The target is a bacterial thioredoxin domain-containing protein: MAVIVTNDQTFKQLISENEKVVVKYYADWCGACKMFAPKYRRVSDEEQYKDIVFLDVNAEENPDARHAAGVDNLPFLAIFKNGQLIEGSASGKEEYLRKLLEKLQQA

The starting binder is a nanobody, numbered sequentially along its chain: QVQLVESGGGLVRTGGSLRLSCAASGSTFSFDGLKWYRQAPGLQREWIATIYNGKFQFYASSVEGRFTGSRENEETVYLYLNNLEPEDTAVYYCEVTDTVTDEPYWGQGTQVTVSS

This is the structural model for those sequences.
Amino acid sequence: MAVIVTNDQTFKQLISENEKVVVKYYADWCGACKMFAPKYRRVSDEEQYKDIVFLDVNAEENPDARHAAGVDNLPFLAIFKNGQLIEGSASGKEEYLRKLLEKLQQA
Amino acid sequence: QVQLVESGGGLVRTGGSLRLSCAASGSTFSFDGLKWYRQAPGLQREWIATIYNGKFQFYASSVEGRFTGSRENEETVYLYLNNLEPEDTAVYYCEVTDTVTDEPYWGQGTQVTVSS
Repeated sequence: MAVIVTNDQTFKQLISENEKVVVKYYADWCGACKMFAPKYRRVSDEEQYKDIVFLDVNAEENPDARHAAGVDNLPFLAIFKNGQLIEGSASGKEEYLRKLLEKLQQA
Repeated sequence: QVQLVESGGGLVRTGGSLRLSCAASGSTFSFDGLKWYRQAPGLQREWIATIYNGKFQFYASSVEGRFTGSRENEETVYLYLNNLEPEDTAVYYCEVTDTVTDEPYWGQGTQVTVSS
């Protein structure tokens, strides 16, 4: 599934309309974000996660979406289920992404 | 090897202001974002601000509009605390993560006490 770039105008609709959502927050000046982006995209294409919507949000440009997850550093990952924040933390590690996705499928 | 030292805490009356500083030493590393946390008595440590190089800064909703961060130089970051309230009484910590090793470094904290 392709990663969907979203913003403050559409973020809440995407979160509320989809049962299982993961969000990656980034900024263009963030080197760690650039290193993590290919891993996030690769994981988004795996069949086991086809029921999960993968979002990408520029944290600098989208304060409402950033505040919704309590973003305190970049890159940041958060999961929402049925419109509700379940968990989020700053990390650029694939292992943490997979932990979040597993939790999202169980919760 | 990297050492962080907070300073500038103290006792201040409600509505007062303080300037906290966080000084980094012992390395040539450059941090992506210096974070400020606070811990009030009996509560969990709370993130309050992240100060990046350049113009970008993130604040927790509880302090946005009252607290302002700035970077003085490669080694020193300030946090200006304005319109202080008794609820802001806490030990304030700074933290950075080495971008190569992912190792976090914490300061020992500086006490801010806001009296009524």

The target site comprises loop residues Trp29, Ala59, Glu60 and Gly70 through Leu74, plus helical Arg66 and His67. All structures and binding effects here are computed from modelled interfaces, not measured.

## Design 1

The starting nanobody, our first working design, has no reliable pose. Do Y52I and F58W in CDR2, with D102L in CDR3, weaken or strengthen binding?

Prediction: They weaken it. The pose remains uncertain, so contacts cannot explain why.

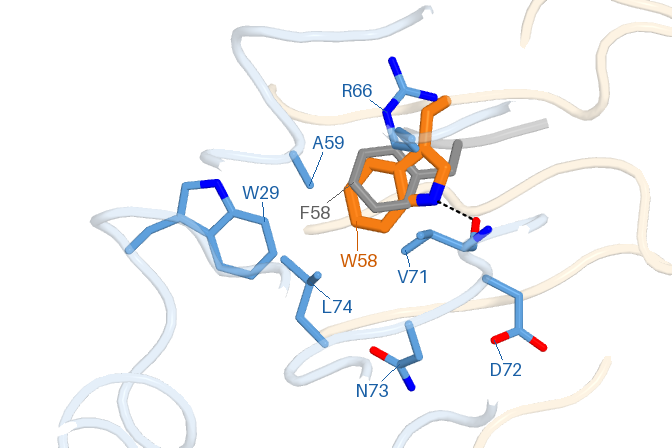
F58W near target Arg66, Val71 and Leu74, with old side chains gray, new ones orange and target residues blue. Each close-up shows one of several predicted models, with close polar atoms joined by dashes; the text goes by what most predictions agree on, which may be fewer bonds.

## Design 2

Y52D and F56N exchange two CDR2 aromatics, neither with established contacts, for small polar residues. Do they compromise recognition?

Prediction: Yes, recognition suffers. Again no dependable pose emerges; losing surface that could be buried is one possible cause.

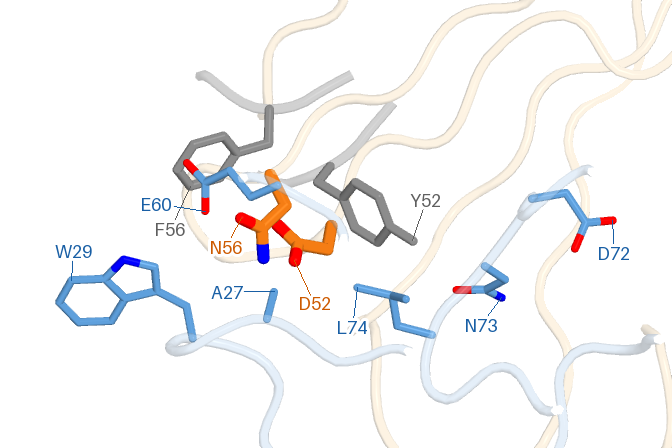
Y52D and F56N with target Trp29, Glu60 and Asn73.

## Design 3

G33V adds a side chain in CDR1 and Y52F removes a hydroxyl in CDR2, where contacts are still unknown. How do they alter the interaction?

Prediction: It is enhanced, and a credible pose appears. Phe52 packs against target Trp29 and Asn73, while Val33 grazes Asn73. A nonpolar ring plausibly suits the tryptophan, though either substitution could be responsible. This becomes the working design.

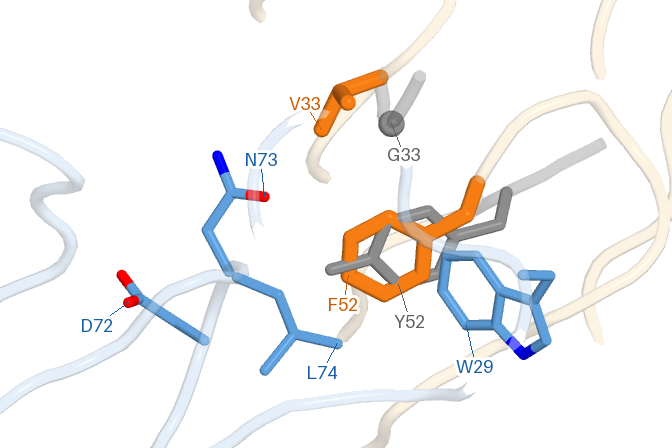
G33V and Y52F with target Trp29 and Asn73.

## Design 4

In CDR2, Thr50 packs against target Asp72 and hydrogen-bonds to its backbone, while Tyr59 brushes target Arg66 and His67. Do T50Y and Y59N leave binding unchanged?

Prediction: No, binding falls sharply and the pose becomes unreliable. Tyrosine may be too long to reproduce threonine's close hydrogen bond, but Y59N could also contribute.

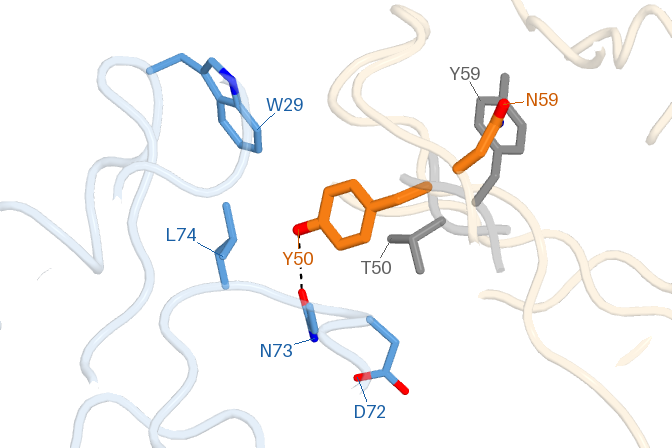
T50Y and Y59N with target Asp72 and Asn73.

## Design 5

Binder Phe29 (CDR1), Gly54 (CDR2) and Glu103 (CDR3) make no lasting target contact. Do F29S, G54I and E103V weaken or strengthen binding?

Prediction: They strengthen it. Ile54 rests against target Trp29, and binder Phe58 gains contact with target Asp72; Ser29 and Val103 stay clear. Covering the indole with a hydrophobic side chain is the likeliest reason, though G54I is not tested alone. All three enter the working design.

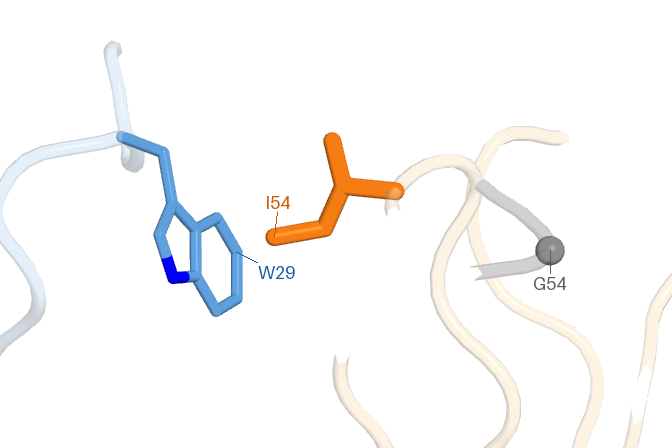
G54I beside target Trp29, with the old binder overlaid on the new pose.

## Design 6

Ile54 leans on target Trp29, while Thr101 in CDR3 has no regular partner. Do I54D and T101R compromise recognition?

Prediction: Yes, recognition is compromised. Neither new residue holds a contact, and Phe58 loses target Asp72. A short, charged aspartate is probably poor cover for tryptophan, although Arg101 may share the cost.

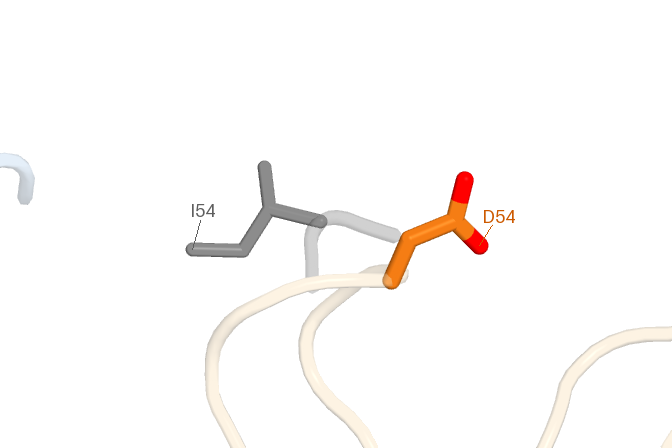
I54D, with the old binder overlaid on the new pose and no target residue close enough to show.

## Design 7

Val33 now packs against target Asn73, and Ile54 against target Trp29. How do V33I and I54D alter the interaction?

Prediction: It is greatly diminished, with no trustworthy pose. Design 6 keeps a pose despite Asp54, hinting that isoleucine's extra carbon crowds position 33.

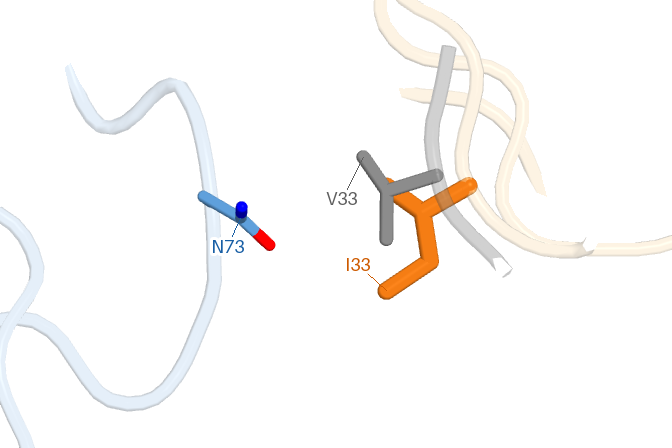
V33I beside target Asn73.

## Design 8

In CDR2, Phe58 contacts target Ala59, Arg66, Val71, Asp72 and Leu74, and the backbone of binder Tyr59 hydrogen-bonds to target His67. Do F58I and Y59R leave binding unchanged?

Prediction: No, binding drops steeply. Ile58 reaches only Arg66 and Val71, and Arg59 merely skims Arg66 and His67, without the hydrogen bond. Isoleucine seems too small for this largely nonpolar patch, and Arg59 may be repelled by Arg66.

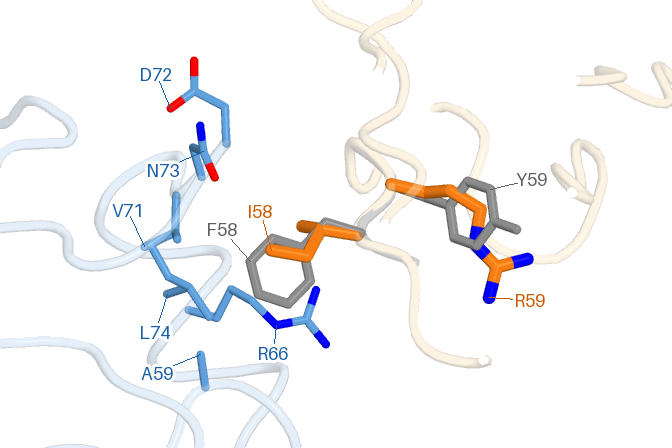
F58I and Y59R with target Ala59, Arg66, Val71 and Leu74.

## Design 9

In CDR2, Lys55 has no persistent contact and Phe56 lies against target Glu60. Do K55G and F56L weaken or strengthen binding?

Prediction: They strengthen it. Leu56 keeps that packing and adds a backbone hydrogen bond to Glu60, while Gly55 lightly touches target Trp29 and Glu60. Framework Trp47 gains target Val71, though Phe58 loses Asp72. Glycine's flexibility and leucine's smaller bulk may let the loop settle closer. Both join the working design.

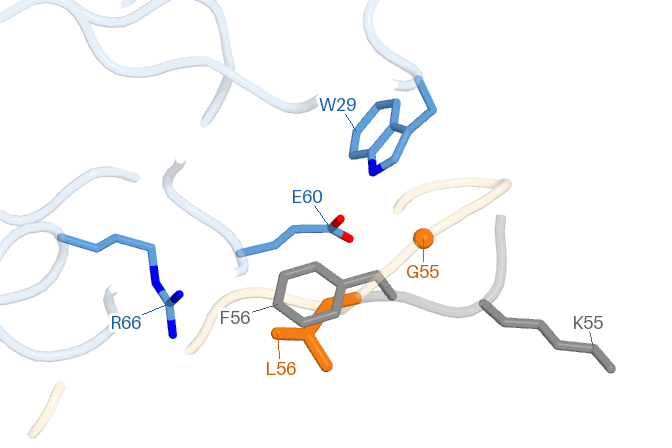
K55G and F56L with target Trp29 and Glu60.

## Design 10

Thr97 and Pro104 in CDR3 make no consistent target contact. Do T97I and P104S compromise recognition?

Prediction: Yes, severely. Neither new residue engages the target, yet three binder-to-target contacts disappear: Trp47 to Val71, Phe58 to Ala59, and Leu56's hydrogen bond to Glu60. Leu56 picks up target Trp29. The effect looks indirect, perhaps through a reshaped CDR3.

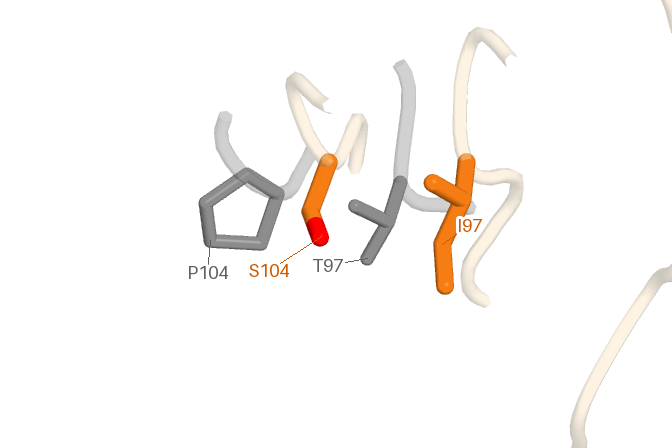
T97I and P104S, with no target residue near enough to show.

## Design 11

Neither Asp32 in CDR1 nor Thr101 in CDR3 stays in touch with the target. How do D32N and T101R alter the interaction?

Prediction: It is much diminished. Both positions remain out of contact, but Leu56 trades its hydrogen bond to target Glu60 for packing on Trp29, and framework Glu64 loses its salt bridge to target Arg66. Both substitutions make the binder more positive, though local contacts do not explain the shift.

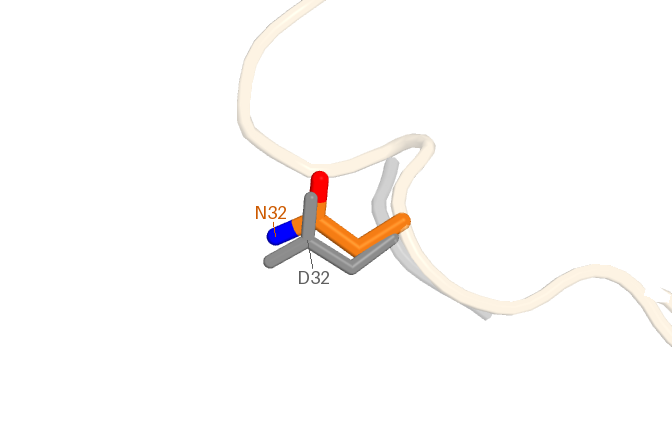
D32N, with no target residue in range.

## Design 12

Phe52 sits against target Trp29 and Asn73, while binder Tyr59 just reaches target His67. Do F52L and Y59N leave binding unchanged?

Prediction: No, binding goes down markedly and no convincing pose remains. Leucine may lack the flat face needed against Trp29, but Y59N also appears in design 4's large loss, so the cause is ambiguous.

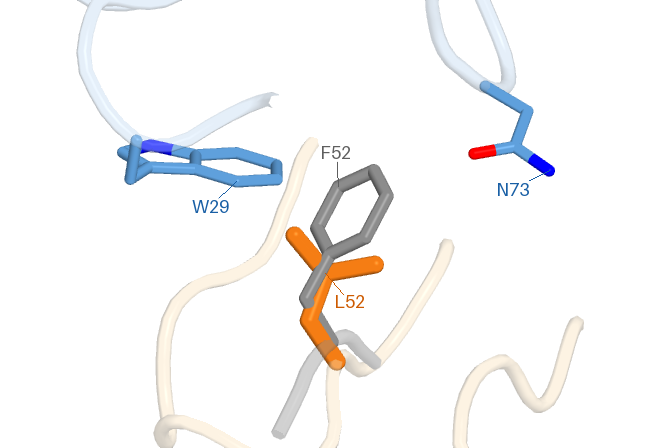
F52L with target Trp29 and Asn73.

## Design 13

Lys35 in CDR1 forms a salt bridge with target Asp72, whose backbone hydrogen-bonds to Thr50. Do K35T and T50V weaken or strengthen binding?

Prediction: They weaken it greatly, leaving the pose undefined. Threonine lacks lysine's charge and reach, and valine lacks threonine's hydroxyl, so Asp72 presumably loses both polar partners.

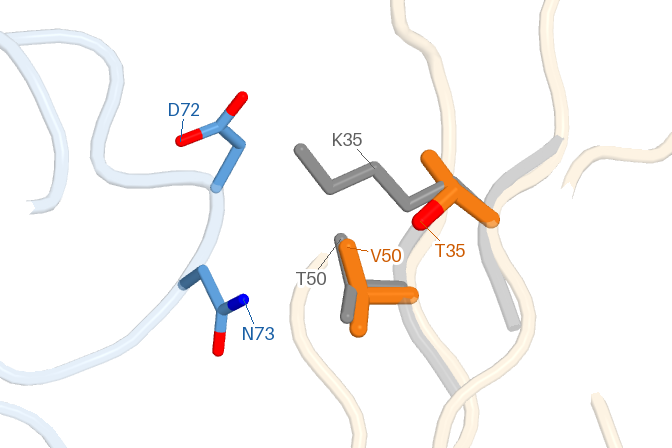
K35T and T50V overlaid on the earlier pose, with target Asp72 and Asn73.

## Design 14

Leu56 packs on target Glu60 and bonds to it through the backbone; Phe58 contacts target Ala59, Arg66, Val71 and Leu74. Do L56R and F58M compromise recognition?

Prediction: Yes, recognition declines. Arg56 preserves both Glu60 contacts but adds no salt bridge. Met58 exchanges Ala59 and Leu74 for the polar Asp72 and Asn73, and binder Tyr59 gains a backbone hydrogen bond to Arg66. That gain apparently does not offset the lost nonpolar packing.

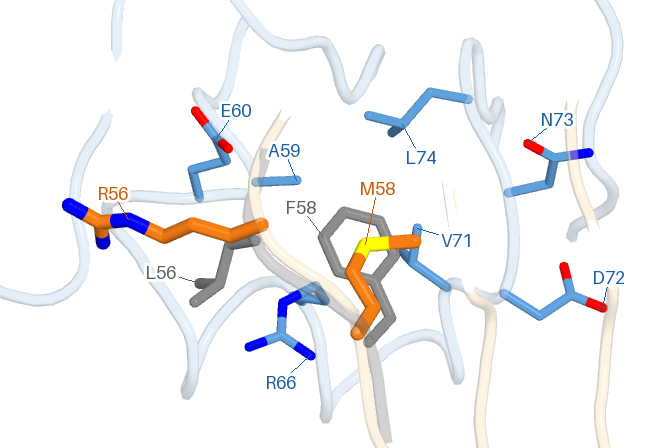
L56R and F58M with target Ala59, Glu60, Arg66, Val71 and Leu74.

## Design 15

Asp32 has no stable partner, whereas Phe58 spans target Ala59, Arg66, Val71 and Leu74. How do D32N and F58I alter the interaction?

Prediction: It is strongly diminished, and the pose is no longer credible. Losing the ring is a likely cause, but each substitution has already appeared in a large loss, so neither can be singled out.

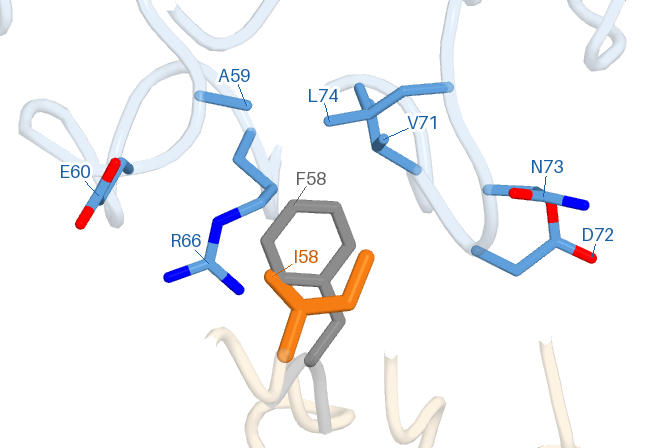
F58I with target Ala59, Arg66, Val71 and Leu74.

## Design 16

Thr50 hydrogen-bonds to the backbone of target Asp72, and Leu56 holds target Glu60 through packing and a backbone bond. Do T50Y and L56I leave binding unchanged?

Prediction: No, binding falls a long way, without a reliable pose. As in design 4, tyrosine may crowd Asp72; isoleucine's branch near the backbone could also disturb the loop.

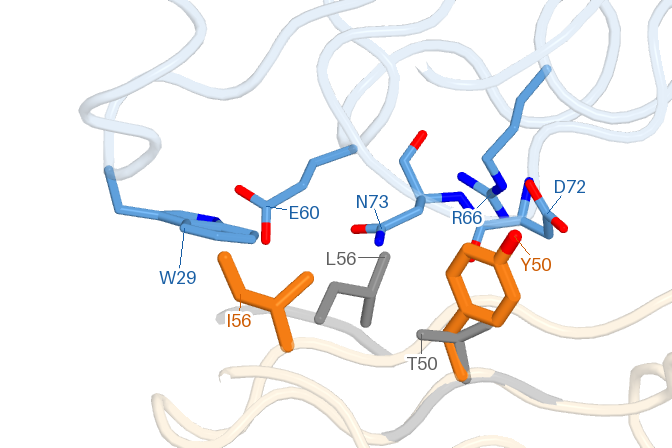
T50Y and L56I overlaid on the earlier pose, with target Glu60 and Asp72.

## What the target favors

Design 9 is the best overall, carrying F29S, G33V, Y52F, G54I, K55G, F56L and E103V. It is predicted to bind far better than the start, with moderate confidence in its interface.

Its sequence is: QVQLVESGGGLVRTGGSLRLSCAASGSTSSFDVLKWYRQAPGLQREWIATIFNIGLQFYASSVEGRFTGSRENEETVYLYLNNLEPEDTAVYYCEVTDTVTDVPYWGQGTQVTVSS

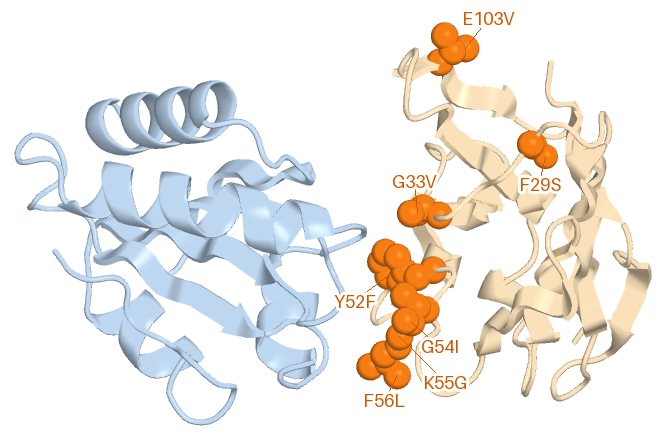
The final complex, target pale blue and binder pale orange, with side chains that differ from the start as orange spheres.

The predictions favor an interface built mainly on CDR2. Target Trp29 suits nonpolar cover from Phe52 and Ile54, and the patch of target Ala59, Arg66, Val71 and Leu74 suits the ring of Phe58. Target Asp72 pairs with a positive charge at binder position 35 and a small hydroxyl-bearing side chain at 50. Gly55 and Leu56 accompany a backbone bond to target Glu60. The framework helps too: Trp47 packs on target Val71 and Asp72, Ser61 touches His67, and Glu64 pairs with Arg66 and hydrogen-bonds to His67.

Because substitutions come in groups, individual effects remain inferences. Still, the predictions discourage replacing Phe52, Phe58 or Tyr59, putting aspartate at 54, enlarging Val33 or Thr50, and stripping Asp72 of its polar partners. They also favor caution at binder positions 32, 97, 101 and 104, where substitutions accompany large predicted losses despite making no steady target contact.